# Designing an antibody Fv against a Dyadobacter response regulator

The target is a response regulator receiver domain-containing protein from Dyadobacter.

Target sequence: MNNNILLIDDDPDDHEIFEFALGLAYPTATCEHSYNCQDAAEKIKKRLFPLPENIFLDFNMPMMELPKCLFAIHEALGVDHADIVILTGFAKADLPNFNAFGVVKVISKPSTIELLAEEIQDVVGYKARA

Starting Fv, numbered sequentially along each chain: VH: DVQLQESGPSLVKPSQTLSLTCSVTGDSIKLWDLSWIRKFPGNRLEYMGYVDNDDDTFYNPSLKSRISITRDTSKNQYYLDLNSVTTEDTATYYCANIAKGYWGQGTLVTVSA VL: DIVLTQSPATLSVTPGNSVSLSCRASQSVDKGLHWYQQKSHESPRLLIKYASIRESGIPSRFRGRGRGTRFRLSINSVETEDFGMYFCQQILTEPLTFGGGTKLEIK

Folding the sequences together gives this model.
């Protein structure tokens, strides 16, 4: 059972950490990597990889820019659908609710790879079982 | 084949609590954000509030803390309670997942003595 | 609250002709605007998400455009099944308010 995942994060170290956590949560999942929303939207629009079922977005941009990133992702997806997960260093309570933009979960970055794997599993495995 | 269906009484007396259920089939609500919207006579739509996947809520201030939105993920259901209703609460009530574009069929609730 | 003003309130059209419906927001909502169709005794049907993206199954004669405070929904070559109410909704800022609607009716 394969799941196609896109990680958007500007920090190369975060991509490595995410890959380790994903390997623990779902070893058979595939993950595409982008360093910013514009690159991610272009890759999605051009269908350069299998369309992701889940998009993990590391929130490290000004609050006003997050909606623009989400709009660009949706424009690139068109009629297709992906569940969007925000990864953040902020507490969830400090963030506006973005659920109307297709965000299904906000994850405060956990302190360990194992906790991150649990968070990934709760989102990715749940959809795969459905 | 995701479906949302509202259920509950069609007639409620003033000062009582209006209680509605939204039943979801075809998908699990565990990661959902569910909104309640109502349409008054005369076609005006009012956004009432939501409950998210962490059970956090938003309630429209226009409802003056009369509103409560909850869910039970084991039953795949959402609930709306609106306290101390008046005839001005007569409307068709909808549950919706706005991000996914899913709407229930709506249920008309009349508040009348 | 962000107020959405739809115009005209009623639009009479002969099938085959094209129309354009307006939605204006009291402050910028960027692309955070959805368009719905609602026929008598039915629930709202999402037509256009995020100002310009047609929902799955929506005919290409429906087109949305706009950003910020001014939005339009175009229907090219109106068909008999298109008559009914059209609403805009902004999804950027809670409460996620709706416009007052435009009734599209046969001339």

All structures here are computed models of the antibody with its target, and all binding outcomes are predictions from those models, not measurements.

## 1. What does light-chain K49R + S56E do?

Computed binding stays about the same. Light-chain K49, a framework residue, hydrogen bonds to the backbone of target G78. Arginine keeps that bond and also lies against target H81, while position 56 in CDR-L2 only grazes target V79 as either serine or glutamate. Both lysine and arginine are long hydrogen bond donors, which probably lets them do the same job. The starting design remains the parent.

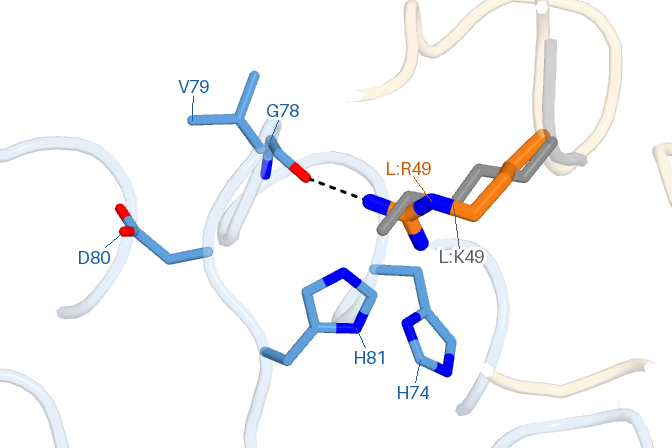
Light-chain K49R near target G78, V79 and H81, with the old side chain in gray, the new one in orange and target residues in blue. Here and below, any dashes link polar atoms that lie close in one sampled model; a bond that most other predictions lack is treated as absent in the text.

## 2. How does light-chain K31Y + Y50N compare with the parent?

The predicted stability of the complex hardly moves. Light-chain Y50 in CDR-L2 rests against target F71, H74 and F101, and hydrogen bonds to H74 and the backbone of A100 and F101. The smaller asparagine scarcely reaches this patch.

In CDR-L1, light-chain Y31 keeps the lysine's contact with target F71 and adds K68, and heavy-chain D33 gains a hydrogen bond to target N97. Such gains may offset the lost ring. Neither substitution is kept.

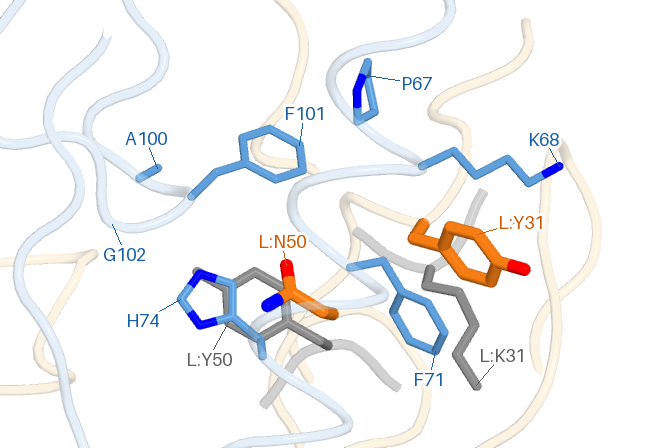
Light-chain Y50N and K31Y beside target K68, F71, H74 and F101.

## 3. What happens with heavy-chain L31N + light-chain K31H?

Computed binding goes down. Heavy-chain L31 in CDR-H1 lightly touches target V104, K105, D122 and V123, and asparagine retains only faint contact with the valines, which are poor partners for a polar amide.

Light-chain H31 still meets target F71, but light-chain D30 loses its contact there and light-chain Y50 loses its hydrogen bond to target H74. Either substitution could be responsible, and the parent stays.

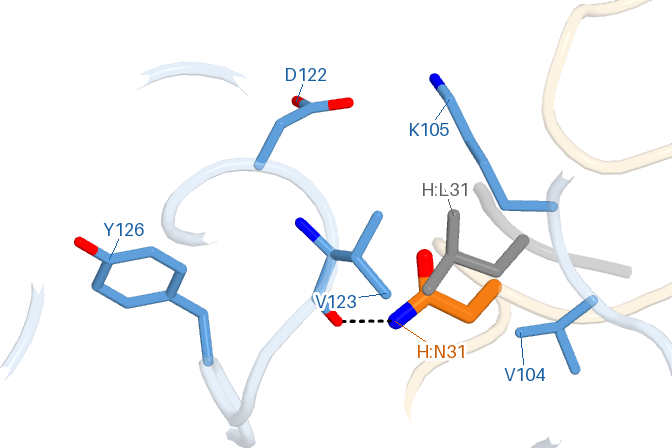
Heavy-chain L31N near target V104, K105, D122 and V123.

## 4. Does light-chain K49Y + Y50N change the complex?

This pair is predicted to destabilize it severely, and the model finds no reliable way to place the antibody. The substitutions remove both the lysine that bonds to the backbone of target G78 and the ring that covers target F71, H74 and F101.

Y50N is tolerated alongside K31Y in variant 2, so perhaps tyrosine fits poorly at light-chain 49, or N50 needs the support of Y31. The variant is dropped.

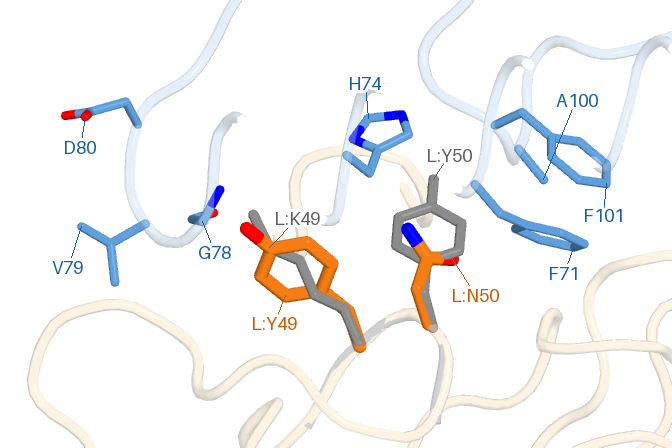
Light-chain Y50N and K49Y, laid onto the parent's pose, near target F71, H74, G78 and F101.

## 5. What follows from light-chain G32N + I91T?

Computed binding goes down sharply, again with no trustworthy pose. In the parent, light-chain G32 in CDR-L1 skims target F71, and light-chain I91 in CDR-L3 sits against target A100 and F101. Asparagine may crowd a spot that held no side chain, while threonine offers less nonpolar surface to a hydrophobic patch. Both explanations are inferences, and the parent is unchanged.

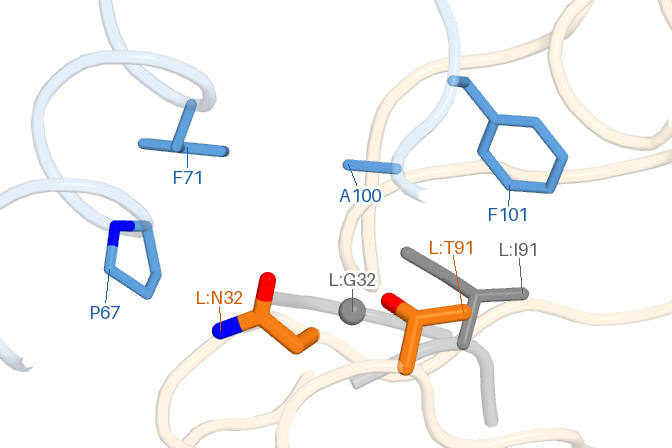
Light-chain I91T and G32N with target F71, A100 and F101.

## 6. How does heavy-chain L31Y + light-chain D30N fare?

The variant is predicted to destabilize the complex. Heavy-chain Y31 makes fuller contact than leucine, lying against target K105, V123 and Y126 and hydrogen bonding to the side chain and backbone of D122.

Light-chain N30 keeps the aspartate's contact with target F71 but lacks its charge, and the bond from light-chain Y50 to target H74 disappears. The contacts do not clearly explain the decline, which shows that a busier interface need not be a more stable one. Neither substitution carries forward.

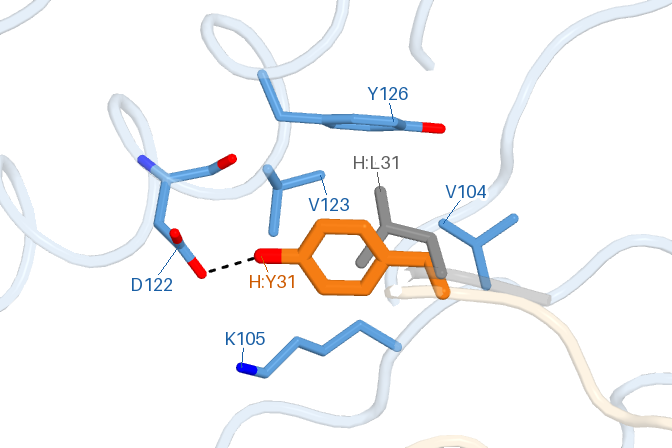
Heavy-chain L31Y among target K105, D122, V123 and Y126.

## 7. What is the effect of heavy-chain S28F?

Computed binding goes up. Heavy-chain S28 in CDR-H1 touches and hydrogen bonds to target Y126. Phenylalanine gives up that bond and lies against target K127 and A130, at the end of the sequence shown, while neighboring heavy-chain D27 gains a salt bridge to K127.

As the only substitution, S28F earns the credit. Its ring plausibly covers alanine and the carbon stretch of lysine better than serine can. This variant becomes the parent.

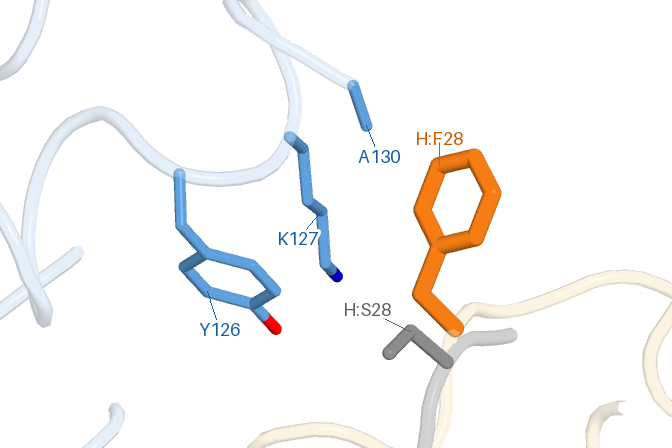
Heavy-chain S28F beside target Y126, K127 and A130.

## 8. Where does heavy-chain D52Q + light-chain D30I lead?

It leads to a drop in computed binding. Heavy-chain D52 in CDR-H2 only brushes target N97 and N99 in this parent, whereas glutamine touches and hydrogen bonds to N99. Light-chain I30 keeps contact with target F71 and adds P67, but forfeits the salt bridge that D30 now makes with target K68. Light-chain Y50 also loses its bond to target H74.

Removing two acids that face a lysine-bearing surface may cost more than the new contacts return. The parent stays.

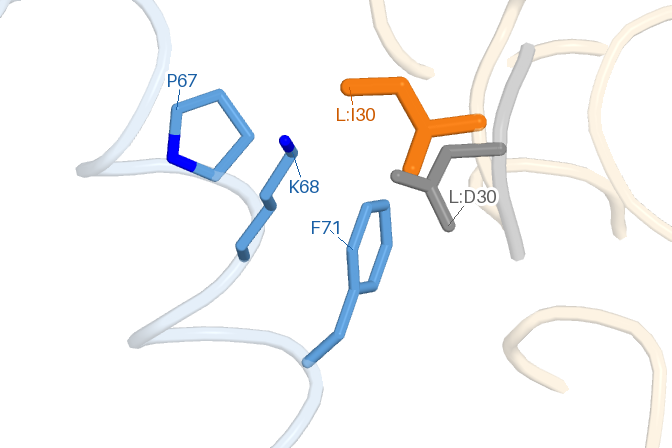
Light-chain D30I near target P67, K68 and F71.

## 9. What does heavy-chain F28I + light-chain G32S do?

The combination is predicted to destabilize the complex. Heavy-chain I28 holds on to target K127 but loses A130, and heavy-chain K30 gains bonds to target D122.

Light-chain S32 reaches target F101, where glycine only skimmed F71. Around it, light-chain I91 loses F101, and light-chain D30 loses both K68 and F71 on the target. Even a small side chain at light-chain 32 may disturb its neighbors, although F28I could also contribute. The variant is set aside.

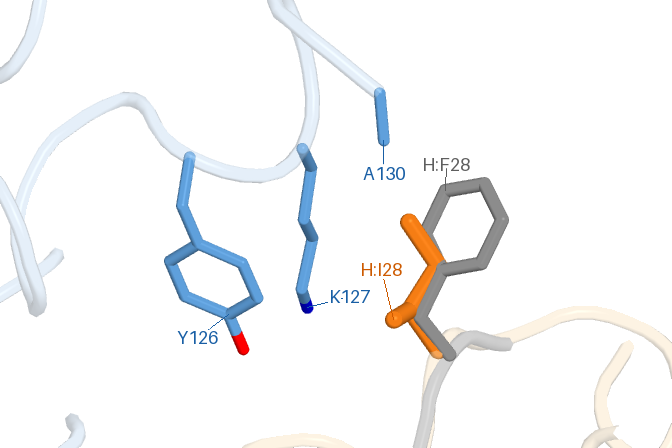
Heavy-chain F28I with target Y126, K127 and A130.

## 10. How does the complex respond to heavy-chain L31V + I98P?

Computed binding goes down. In this parent, heavy-chain L31 nestles against target V104, V123 and Y126, but the shorter valine only grazes V104 and K105. Heavy-chain I98 in CDR-H3 has no lasting target contact, and proline there just brushes target N99.

Despite new hydrogen bonds to target N97 and F101, the salt bridge from heavy-chain D27 to target K127 vanishes, as do the contacts of heavy-chain F28. CDR-H1 seems to lose its hold on the last helix, through either substitution. The parent is retained.

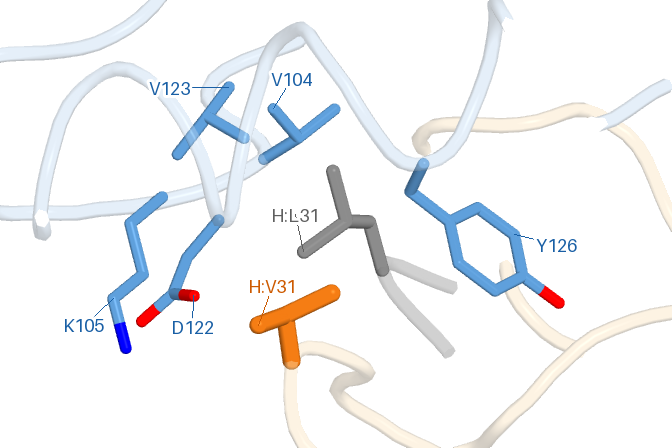
Heavy-chain L31V near target V104, K105, V123 and Y126.

## 11. What comes of heavy-chain K30R + A99K?

A large destabilization is predicted, and no dependable pose emerges. In the parent, heavy-chain K30 in CDR-H1 leans on target Y126, and heavy-chain A99 in CDR-H3 meets target A100. K30R preserves charge, whereas A99K puts a long, charged side chain where a methyl group fits. That makes A99K the likelier cause, though it is not tested alone. Both are discarded.

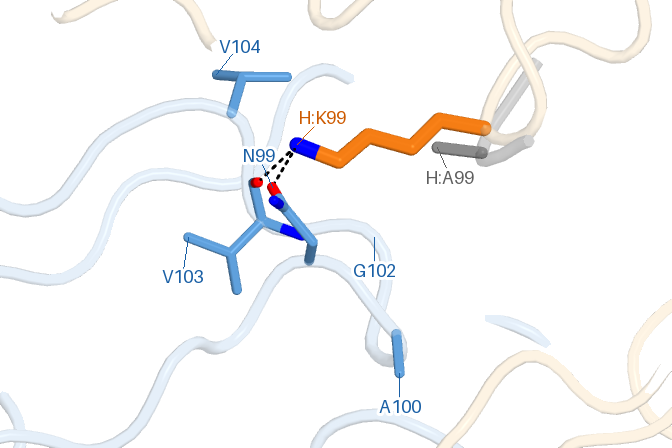
Heavy-chain A99K near target N99, A100, G102 and V103.

## 12. Does heavy-chain N53Y alter computed binding?

It leaves it essentially level. Heavy-chain N53 in CDR-H2 hydrogen bonds to the backbone of target V104. Tyrosine bonds to the backbone of target V106 instead and spreads over K92, V104 and K105. The site evidently has room for a ring, but the extra contact brings no clear predicted gain, so the parent stays.

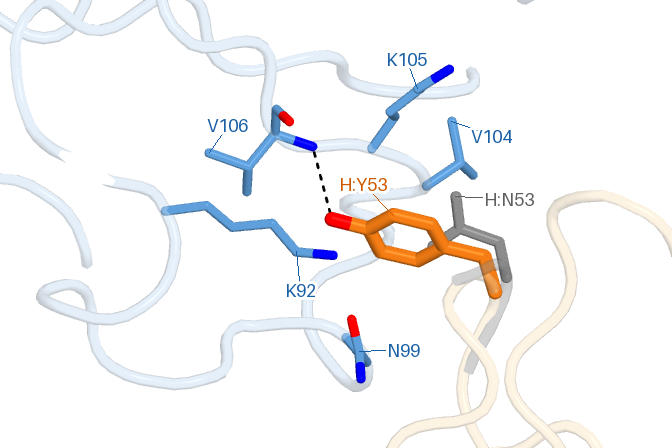
Heavy-chain N53Y among target K92, V104, K105 and V106.

## 13. What happens with light-chain S56I?

The complex is predicted to be about as stable as before. Isoleucine, like serine, makes only glancing contact with target V79, so its nonpolar surface probably goes unused. A salt bridge appears far away, between heavy-chain K30 and target D122, without shifting the outcome. S56I is not kept.

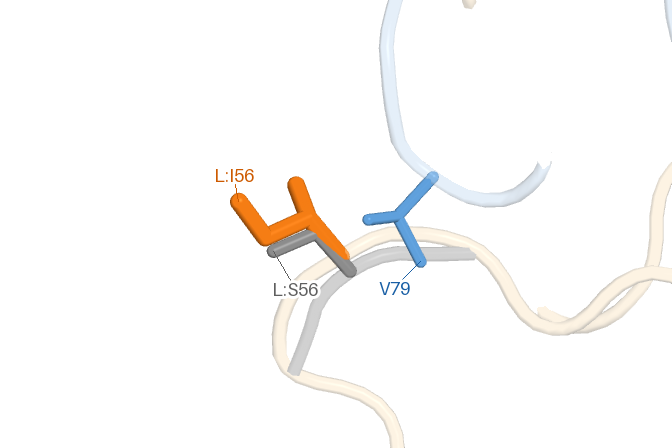
Light-chain S56I next to target V79.

## 14. How does light-chain K31N + S56M compare?

Computed binding goes down. Light-chain M56 reaches target V79 more fully than serine, and light-chain N31 still touches target F71. However, light-chain D30 loses F71 and its salt bridge to target K68, and heavy-chain Y50 loses its packing against target N97.

Since light-chain 56 tolerates glutamate and isoleucine, suspicion falls on K31N, which may unsettle CDR-L1. The parent is unchanged.

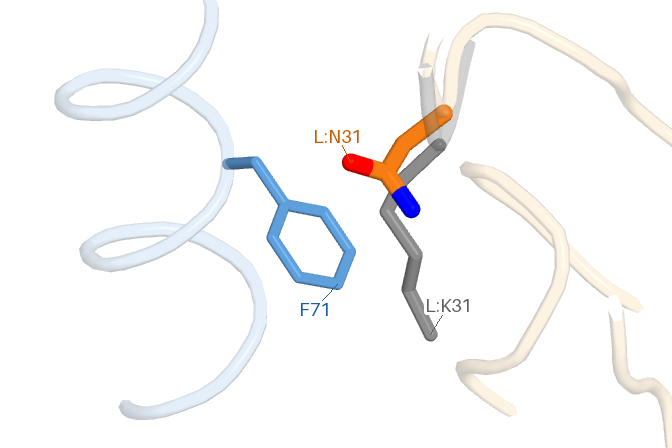
Light-chain K31N beside target F71.

## 15. What is the effect of heavy-chain D33N + G101P?

The pair is predicted to stabilize the complex. Heavy-chain N33 in CDR-H1 stays against target N99, though without the aspartate's hydrogen bond in this model. Heavy-chain 101 in CDR-H3 has no lasting target contact as glycine or proline.

Nearby, heavy-chain I98 now meets target A100, and the backbone of heavy-chain K100 bonds to target H81. Meanwhile, heavy-chain F28 loses target K127 and heavy-chain N53 loses its bond to target V104. Proline may stiffen CDR-H3 in a useful shape, and a neutral amide may be easier to bury than an acid, but the effects cannot be separated. Both substitutions enter the new parent.

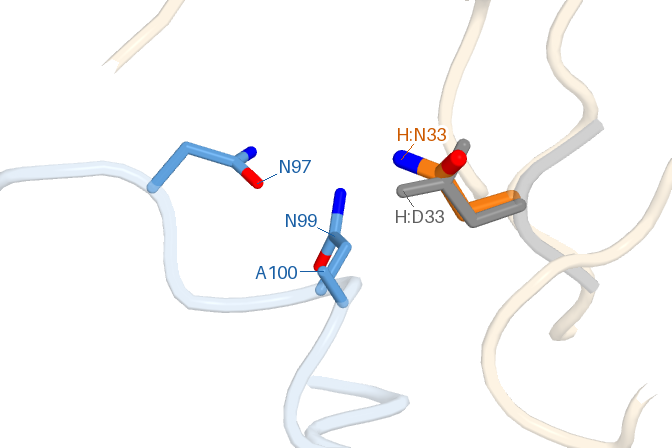
Heavy-chain D33N near target N97, N99 and A100.

## 16. What does heavy-chain N53T + light-chain E55M do?

Computed binding goes up. Heavy-chain N53 has only faint contact with target K92, V104 and K105 in this parent. Threonine restores the hydrogen bond to the V104 backbone and also packs against that valine, a natural fit for a side chain with both a hydroxyl and a methyl group.

Light-chain M55 in CDR-L2 only grazes target V79, much as glutamate did. Yet light-chain S56 now settles onto V79, and heavy-chain K100 trades its backbone bond to target H81 for packing against it. Either substitution could drive the gain, and both are carried forward.

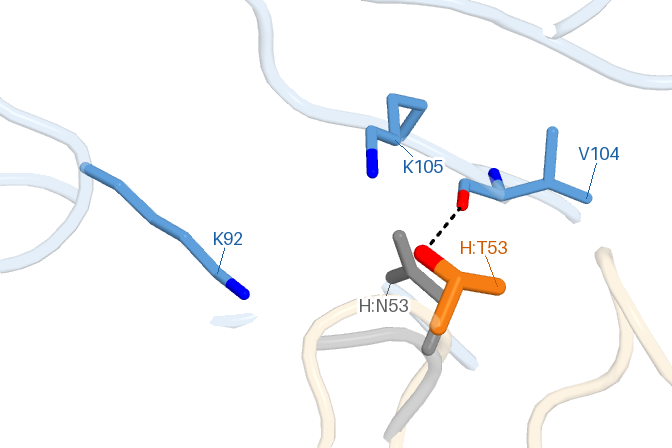
Heavy-chain N53T with target K92, V104 and K105.

## 17. How does heavy-chain F28I + light-chain L96Y fare?

No appreciable change in stability is predicted. Heavy-chain F28 now rests on target Y126, and isoleucine touches both Y126 and K127. Light-chain Y96 in CDR-L3 firms up leucine's slight contact with target A100 and hydrogen bonds to target N97, while light-chain L92 loses target P67.

These changes may cancel. The result also hints that heavy-chain 28 can use nonpolar bulk without a ring. The parent stays.

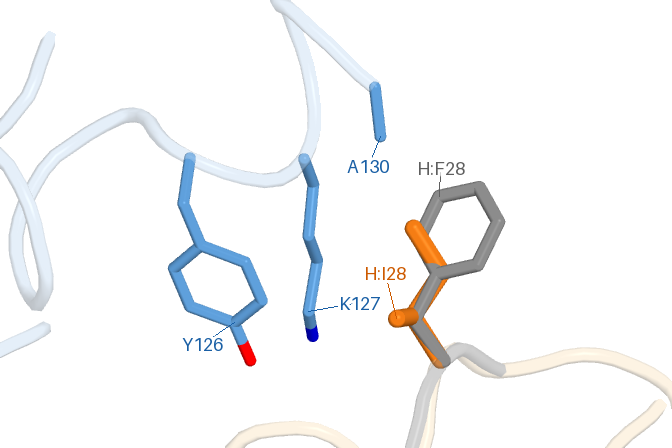
Heavy-chain F28I near target Y126, K127 and A130.

## The resulting design

The best design is variant 16, carrying heavy-chain S28F + D33N + N53T + G101P and light-chain E55M. Its computed binding is far above that of the start, and its interface is modeled with confidence.

Final sequences: VH: DVQLQESGPSLVKPSQTLSLTCSVTGDFIKLWNLSWIRKFPGNRLEYMGYVDTDDDTFYNPSLKSRISITRDTSKNQYYLDLNSVTTEDTATYYCANIAKPYWGQGTLVTVSA VL: DIVLTQSPATLSVTPGNSVSLSCRASQSVDKGLHWYQQKSHESPRLLIKYASIRMSGIPSRFRGRGRGTRFRLSINSVETEDFGMYFCQQILTEPLTFGGGTKLEIK

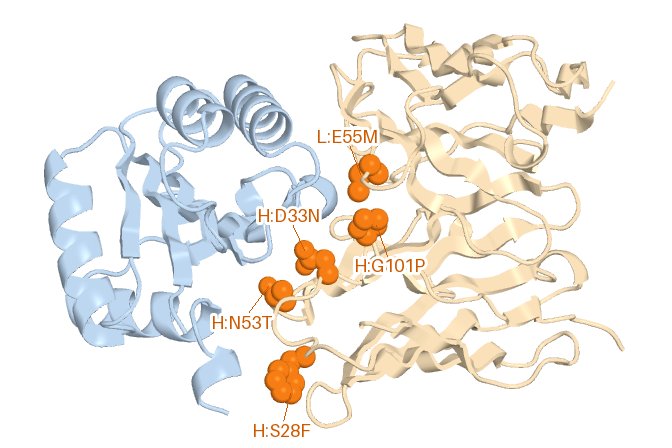
The whole final complex, with the target in pale blue, the binder in pale orange and side chains that differ from the start as orange spheres.

## What this target wants from a binder

Along the target's last helix, the predictions favor a bulky nonpolar residue at heavy-chain 28, with phenylalanine giving the only gain traced to a single substitution. Heavy-chain L31 covers target V123 and Y126, while heavy-chain D27 and K30 pair with target K127 and D122.

In the middle of the site, the favored design uses polar side chains: heavy-chain N33 bonds to target N99 and the V103 backbone, Y50 to target N97, and T53 to the V104 backbone. The acids at heavy-chain 52, 54 and 56 surround target K92, with D54 also reaching K105. In CDR-H3, heavy-chain I98 and the small A99 meet target A100, K100 pairs with target D83, and P101 may support the loop.

On the light chain, the models favor nonpolar cover for target P67, F71, A100 and F101, supplied by Y50, I91 and L92. Lysine or arginine at light-chain 49 serves the backbone of target G78, while light-chain 56 appears permissive.

The predictions argue against a long, charged residue at heavy-chain 99, a side chain at light-chain 32, and changing light-chain 49 and 50 together. They also discourage replacing heavy-chain L31 or light-chain D30. All these warnings come from paired substitutions, so individual blame remains uncertain. Extra contacts alone are a poor guide, as several variants add them without any rise in computed binding.